# Side-chain swaps in a nanobody against a Campylobacter rectus CPCC protein

The site on this CPCC family cysteine-rich protein from Campylobacter rectus posed a mixed chemical problem. Aromatic and aliphatic side chains, which are usually best buried, lay among arginines and exposed backbone groups, which need water or a polar partner. A binder had to accommodate both on a surface built largely from loops and helices. All structures and binding effects described here came from computational prediction, not from laboratory measurement.

Target sequence: MIRCPCCGYLTMKYINANDGFCVDICPVCFWQFDNISNSDPDRSRGPNSVSLNQAKENYKKMGAMEERFLHFVRPP

Starting nanobody (VHH) sequence: QVQLVESGGGLVQAGGSLRLSCAASGFTVSNAFMAWYRQAPGKEREWVAAISRGDGYTRYADSVKGRFTISRDNAKNTVYLQMNSLKPEDTAVYYCNVLVYTGGYLLDEYWGQGTQVTVSA

Structure prediction before any mutation:
């Protein structure tokens, strides 16, 4: 288990390596694990619509990486 | 093709109950994040309840906690909203909503057409 790079909580249980993208979604902030965004945190190129740094800012402001996920997140 | 078809709406007296259904096709409900929203005339659409993929973690808007229950039936590929102790303020068109992977790594959003619920005093 690893920490979610967006919210920092220990929520990422598995990394699916079969296709090079992880479909693991953090239940706390809804960040989808993505090696590309981890290595380039100002760029939105993987499965997430916003960059990692934008997602962190969104989490601090509203409690999710994007507004459209706000009602599916759960507390840490 | 993803489709969501709501049913079960109608006219009911205050204090009564209704169960709404959202029949899904094109995806498996246990692999999706599903929610109910509602929209009363002249108001913005508001979130009511949500159920997460896998373990089925549920959340509710404060205005419906203790009265409404979201659930799913994987065999029928259907999500339900059981509405008890209905109030006139619950009068709205109720919409089913889904976030799901349909052929890639992006979560796509879909909406149903809505079902009318009218609660009379």
């Amino acid at each position: 288990m690893i920490r979610c790079p967006c919210c920092g909580y220990l929520t990422m249980k598995y990394i699916n390596a079969n296709d090079g993208f992880c479909v693991d979604i953090c239940p706390v902030c809804f960040w989808q694990f993505d090696n590309i965004s981890n290595s380039d945190p100002d760029r939105s190129r993987g499965p997430n619509s916003v960059s990692l740094n934008q997602a962190k800012e969104n989490y601090k402001k509203m409690g999710a990486m994007e507004e459209r996920f706000l009602h599916f997140v759960r507390p840490p | 093709q993803v489709q969501l078809v709501e049913s079960g709406g109608g006219l009911v007296q205050a204090g009564g109950s209704l169960r709404l259904s959202c029949a899904a096709s094109g995806f498996t409900v246990s692999n999706a994040f599903m929610a109910w929203y509602r929209q009363a005339p002249g108001k913005e659409r508001e979130w009511v309840a949500a159920i997460s993929r896998g373990d089925g973690y549920t959340r509710y808007a404060d205005s419906v906690k203790g009265r409404f229950t979201i659930s799913r039936d994987n065999a029928k590929n259907t999500v339900y909203l059981q509405m008890n102790s209905l109030k006139p303020e619950d009068t709205a068109v109720y919409y089913c909503n889904v976030l799901v992977y349909t052929g890639g790594y992006l979560l796509d959003e879909y909406w149903g057409q809505g079902t009318q619920v009218t609660v009379s005093a």

Residues were numbered sequentially along each chain, without an antibody numbering scheme. In the starting model, the target's Phe72 was surrounded by the binder's Phe33, Ala35, Ala50 and Leu99, and framework Trp47 rested on the target's His71. Each design carried one swap in the binder and was compared with the baseline, the best design up to that point.

## The CDR3 and CDR2 edges of the interface

With Leu107Lys, the binder was predicted to rank below the baseline. In CDR3, Leu107 had packed against the target's Phe69 and hydrogen-bonded through its backbone to Arg68. Lysine kept the bond but lost the packing, and the binder's Phe33 and Tyr101 lost contacts too. A positive charge was probably a poor substitute for leucine beside an aromatic ring and an arginine.

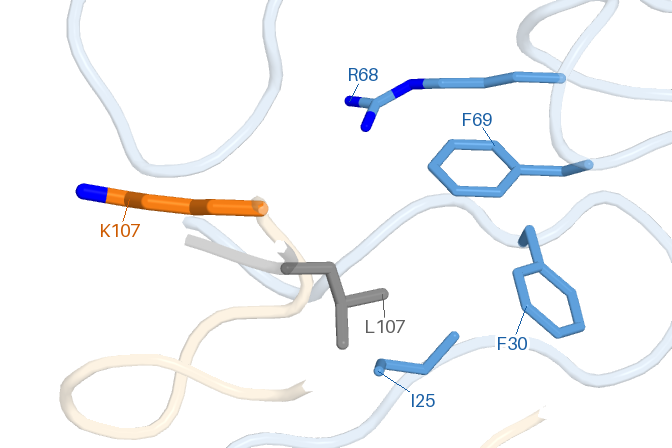
Leu107Lys near the target's Ile25, Phe30, Arg68 and Phe69, with the old side chain gray, the new one orange and target residues blue. Dashes in these pictures mark polar contacts in a single prediction; a bond that most other predictions lack is treated as absent in the text.

As for Arg59Tyr, predicted binding ended up far worse. Arg59, in CDR2, had lain against the target's His71 and hydrogen-bonded to the backbone of Leu70, His71 and Val73. A guanidinium group can serve several carbonyl oxygens at once, which a tyrosine hydroxyl cannot. The variant could not be placed reliably on the target, so this explanation rested on the old contacts alone.

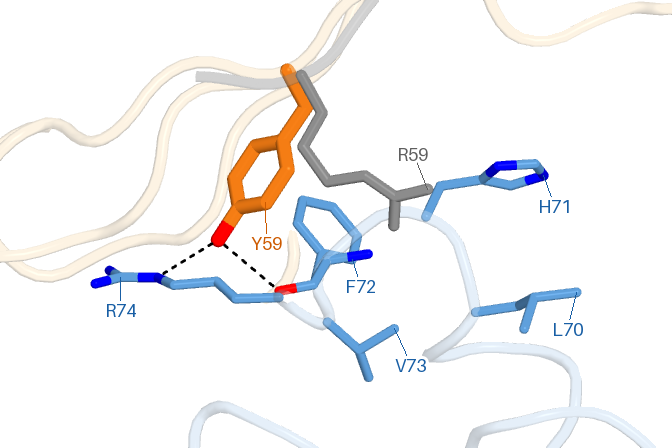
Arg59Tyr beside the target segment from Leu70 to Arg74.

When Tyr57Met was introduced, predicted binding declined. The CDR2 tyrosine had packed against the target's Arg74, and the methionine variant gave no dependable binding geometry. An aromatic face suits the flat, charged end of arginine, and a flexible thioether may have offered less support.

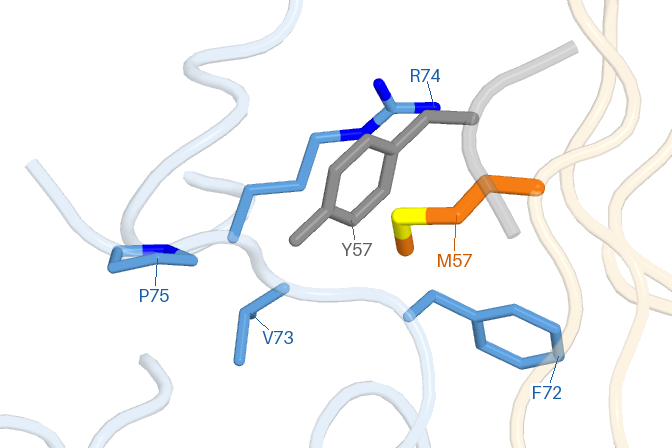
Tyr57Met with the target's Phe72, Val73, Arg74 and Pro75.

Tyr101Glu appeared detrimental to binding in the model. This CDR3 tyrosine had packed on the target's Ile25 and Gln32 and hydrogen-bonded to Gln32. Glutamate held no consistent contact, while the binder's Phe33 slipped from Ile25 and Tyr105 from Gly46. A carboxylate, with no ring and a strong preference for water, seemed ill suited to this partly nonpolar patch.

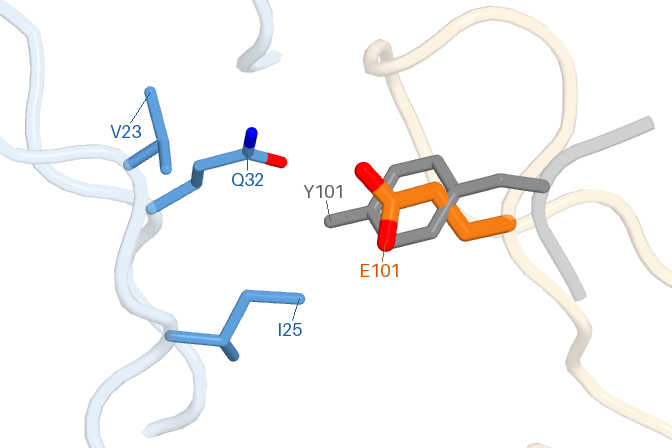
Tyr101Glu with the target's Val23, Ile25 and Gln32.

Asp55Arg appeared to impair predicted binding severely. Asp55, in CDR2, had formed a salt bridge with the target's Arg74. Reversing the charge presumably turned attraction into repulsion, although the variant's position on the target was too uncertain to show this.

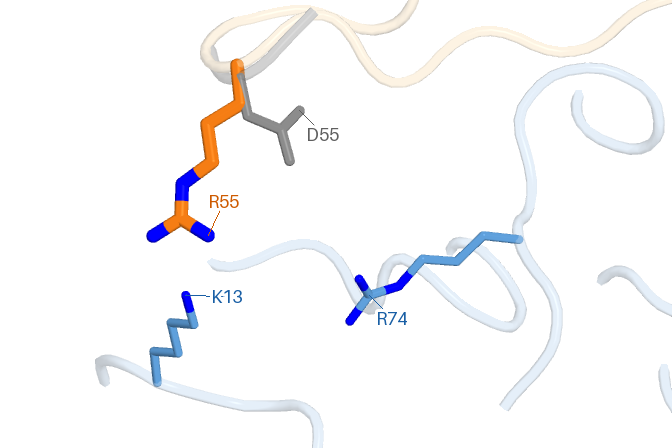
Asp55Arg with the target's Lys13 and Arg74.

Carrying Arg53Phe, the binder was expected to attach less firmly. The CDR2 arginine had hydrogen-bonded to the backbone of the target's Val23. Phenylalanine had no side-chain donor to offer and found no lasting packing in exchange, even with nonpolar residues nearby.

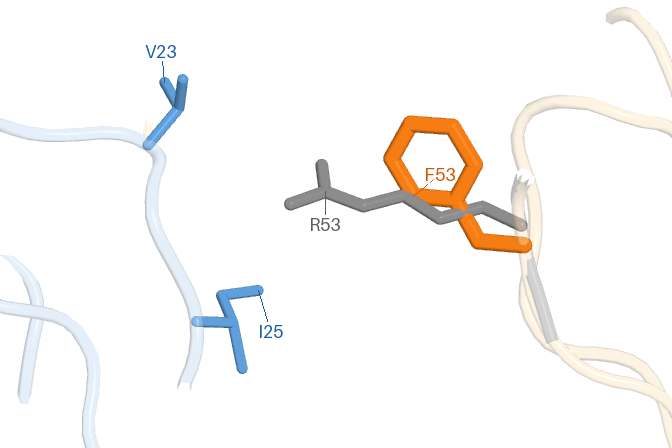
Arg53Phe with the target's Val23 and Ile25.

With Ser52Gly, the binder was predicted to rank alongside the baseline. Ser52, in CDR2, had only grazed the target's Phe72 and Arg74, so there was apparently little to lose. Glycine made no persistent contact, and the binder's Tyr105 left the target's Gly46 at no evident cost. The starting sequence remained the baseline.

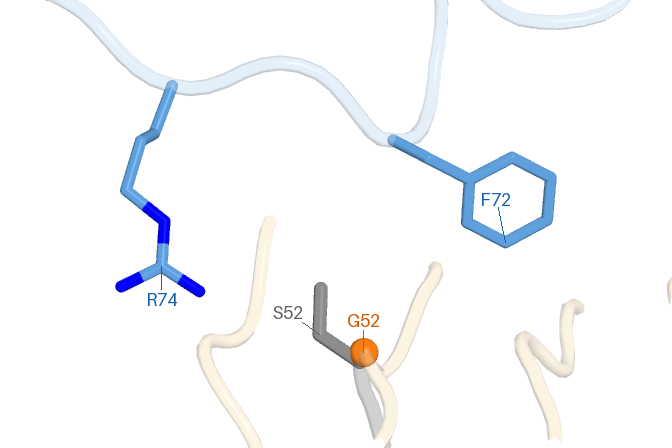
Ser52Gly with the target's Phe72 and Arg74.

## Around the target's Phe69, His71 and Phe72

As for Leu99Tyr, the binder ended up with better predicted binding. Leu99, in CDR3, had packed against the target's Phe69 and Phe72. Tyrosine kept both and also reached Arg68, its larger ring plausibly covering this aromatic patch more fully. Elsewhere, the binder's Arg53 gained packing on the target's Ile25, while Leu107 lost its backbone bond to Arg68. Tyr99 was carried into the new baseline.

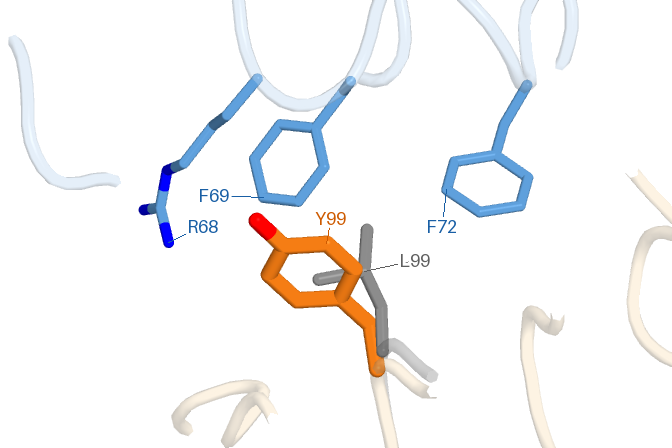
Leu99Tyr with the target's Arg68, Phe69 and Phe72.

When Phe33Asp was introduced, modelled binding declined sharply. Phe33, in CDR1, had spanned the target's Ile25, Phe30 and Phe72. Aspartate still touched the phenylalanines but no longer reached Ile25, and burying its charge among them was probably costly. The binder's Ala50 also lost Phe72 and Arg53 lost its bond to Val23, which new packing of Tyr57 on the target's Pro75 did not offset.

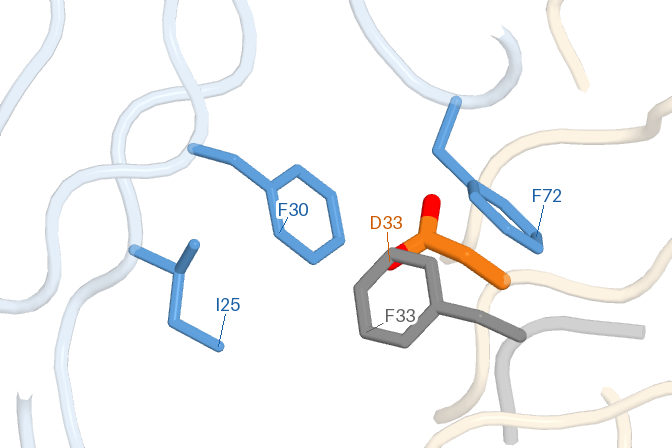
Phe33Asp with the target's Ile25, Phe30 and Phe72.

Tyr99His was predicted to be detrimental to binding. Where tyrosine had covered the target's Arg68, Phe69 and Phe72, histidine retained only Phe69, and the binder's Arg53 came away from Ile25. A smaller, more polar ring was apparently not enough here, since even the original leucine had reached Phe72.

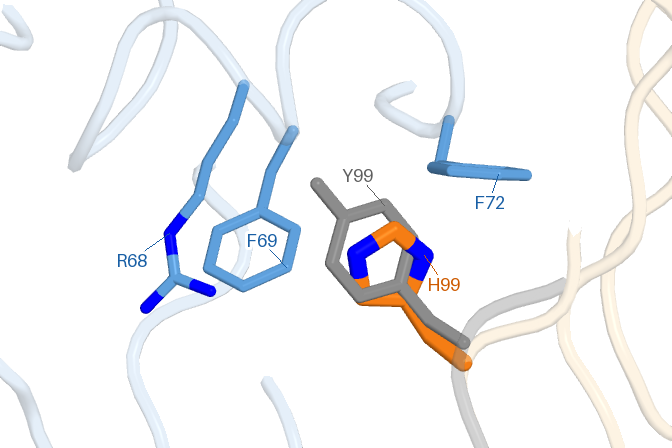
Tyr99His with the target's Arg68, Phe69 and Phe72.

Ala50Lys appeared to impair binding greatly in the prediction. The methyl group of this CDR2 alanine had sat directly against the target's Phe72. No trustworthy arrangement emerged for the lysine variant, but a long, charged side chain would probably have crowded the space that received the target's ring.

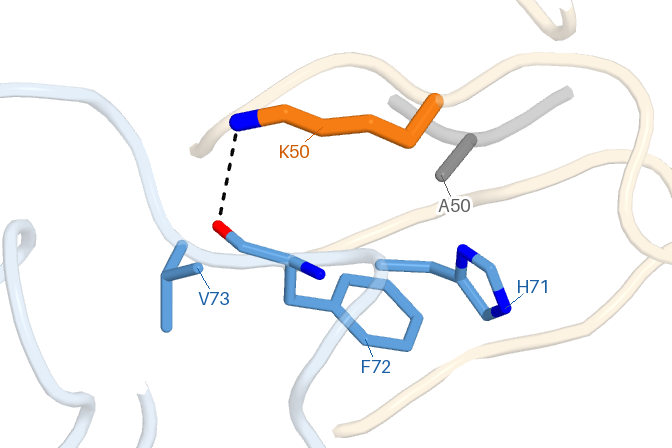
Ala50Lys with the target's His71, Phe72 and Val73.

Carrying Arg59Leu, the binder was predicted to attach much less firmly. In this baseline, Arg59 had bonded to the backbone of the target's Leu70 and Val73 while packing on His71. Leucine could supply no such bonds, and its complex was again too uncertain to interpret. With both an aromatic and an aliphatic replacement faring so poorly, arginine's reach and hydrogen-bond donors seemed to matter more than bulk.

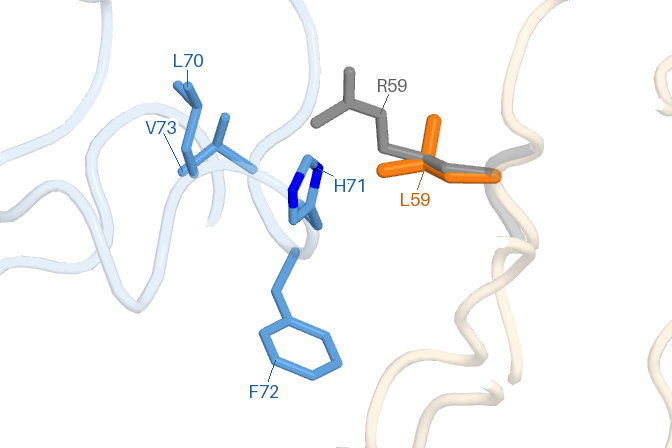
Arg59Leu, laid onto the earlier design's pose, with the target's Leu70, His71, Phe72 and Val73.

## The Gln32 flank and the surroundings of Phe72

With Tyr101Glu, now tested in the Tyr99 background, the binder was predicted to rank below the baseline. Glutamate once more gave up tyrosine's packing on the target's Ile25 and its bond to Gln32. This time the binder's Arg53 lost its bond to Val23, and Leu107 lost Phe69. The secondary losses differed between backgrounds, pointing to the local mismatch as the likelier cause.

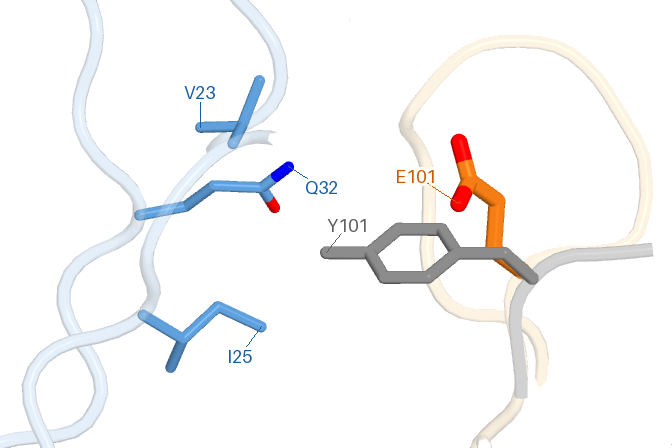
Tyr101Glu in the Tyr99 background, with the target's Val23, Ile25 and Gln32.

As for Ser52Tyr, modelled binding ended up worse. In place of serine's marginal contact, tyrosine packed on the target's Phe72, Val73 and Arg74 and hydrogen-bonded to their backbone, while the binder's Arg53 lost its packing on Ile25. These largely added contacts did not explain the decline. Given that glycine had been tolerated, the bulky ring may have strained a tight space.

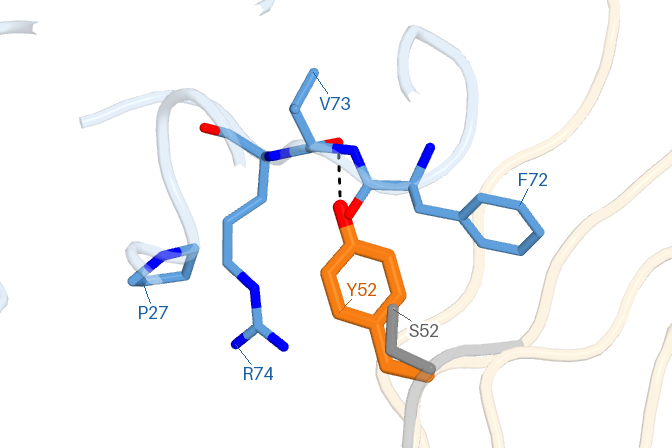
Ser52Tyr with the target's Pro27, Phe72, Val73 and Arg74.

When Tyr101His was introduced, predicted binding improved. Histidine preserved the hydrogen bond to the target's Gln32 and packed on Val23 instead of Ile25. The binder's Leu107 now contacted Ile25, and Ser52 gained a bond to the backbone of Phe72. Unlike glutamate, a compact, probably neutral ring could both pack and bond here, and it may have left more room for Leu107 than tyrosine had. His101 joined Tyr99 in the baseline.

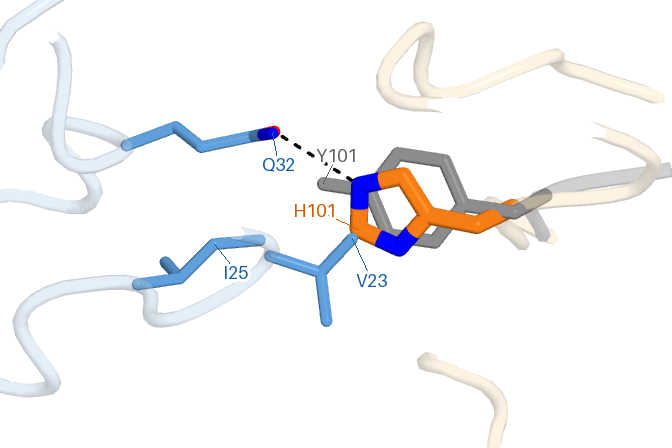
Tyr101His with the target's Val23, Ile25 and Gln32.

Tyr105Trp appeared beneficial to predicted binding. By this stage Tyr105, in CDR3, was packing on the target's Phe21 and Pro47 and bonding through its backbone to Gln32. Tryptophan kept all of this and extended to Ile36 and Gly46, suggesting that the broad indole matched this largely nonpolar surface better. Although the binder's Ser52 lost its bond to Phe72, the design became the baseline.

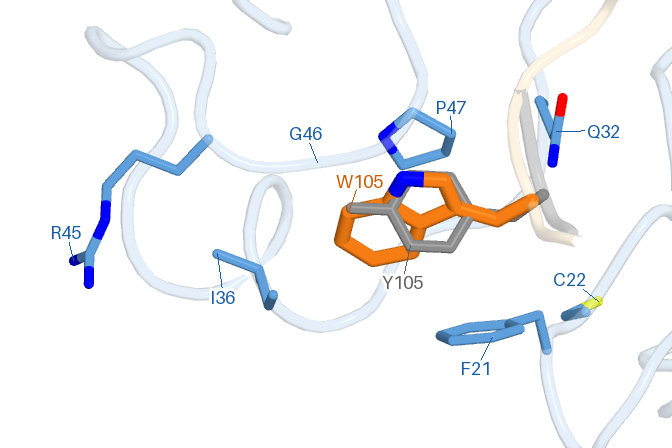
Tyr105Trp with the target's Phe21, Gln32, Ile36, Gly46 and Pro47.

Phe33Leu appeared to weaken modelled binding substantially. Like aspartate, leucine stayed against the target's Phe30 and Phe72 but fell short of Ile25. The binder's Leu107 lost Phe30, while Tyr99 regained a contact with Arg68 that had lapsed. Since leucine is uncharged, the earlier penalty was probably not due to charge alone, and the size and flat shape of phenylalanine seemed important.

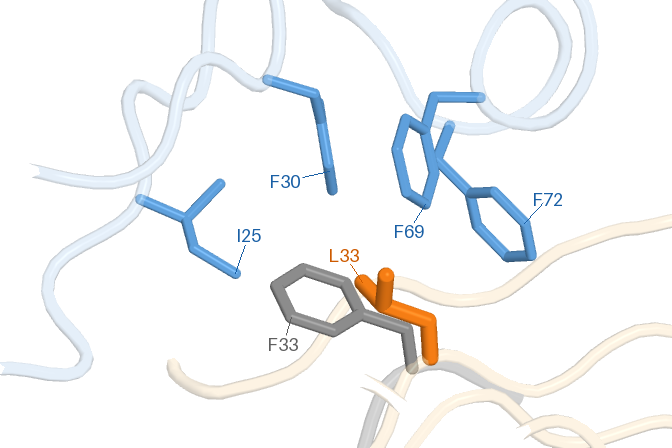
Phe33Leu with the target's Ile25, Phe30, Phe69 and Phe72.

Carrying Asn97Leu, the binder was expected to attach about as firmly as before. Asn97, at the base of CDR3, had only brushed the target's Phe72, and leucine formed no stable contact. The added hydrophobicity apparently found nothing to bury, and the baseline kept asparagine.

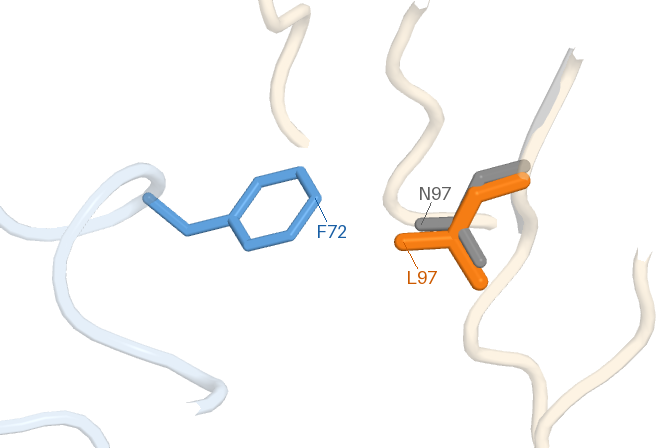
Asn97Leu with the target's Phe72.

## The complete interface

The best design was Leu99Tyr+Tyr101His+Tyr105Trp, with all its swaps in CDR3. It was predicted to bind far better than the starting nanobody, and its interface was modelled with confidence.

Final sequence: QVQLVESGGGLVQAGGSLRLSCAASGFTVSNAFMAWYRQAPGKEREWVAAISRGDGYTRYADSVKGRFTISRDNAKNTVYLQMNSLKPEDTAVYYCNVYVHTGGWLLDEYWGQGTQVTVSA

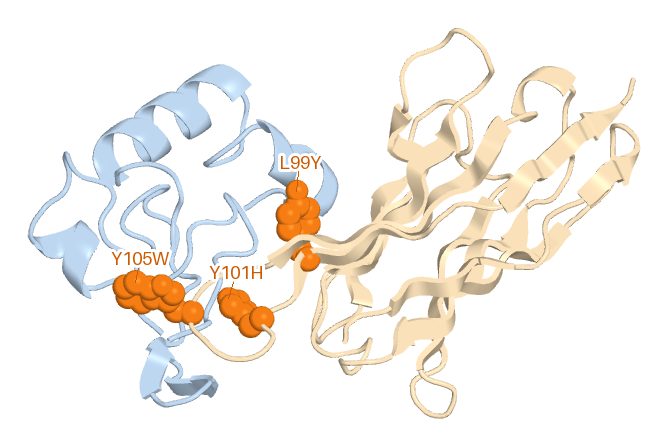
The final complex, with the target pale blue, the binder pale orange and side chains that differ from the start shown as orange spheres.

At the center, the predictions favored a close nonpolar enclosure for the target's Phe72. The binder's Phe33 linked it to Ile25 and Phe30, Ala35 and Ala50 provided small contact surfaces, and Tyr99 covered both Phe69 and Phe72. Tyr99's contact with Arg68 was absent from the final model and therefore seemed dispensable.

In CDR2, the predictions favored specific polar partners: Arg59 for the target's Leu70 and Val73 backbone, Arg53 for the Val23 backbone, and acidic Asp55 with aromatic Tyr57 for Arg74. Along CDR3, they favored a compact hydrogen-bonding ring at 101 for the target's Val23 and Gln32, a broad aromatic at 105 for Phe21, Ile36, Gly46 and Pro47, and nonpolar Leu107 against Ile25, Phe30 and Phe69.

The predictions argued against the charges tried at binder positions 33, 50, 101 and 107, charge reversal at 55, and loss of either CDR2 arginine at the interface. They also disfavored smaller side chains in place of Phe33, Tyr57 or Tyr99, and bulk at 52, even when that bulk added contacts.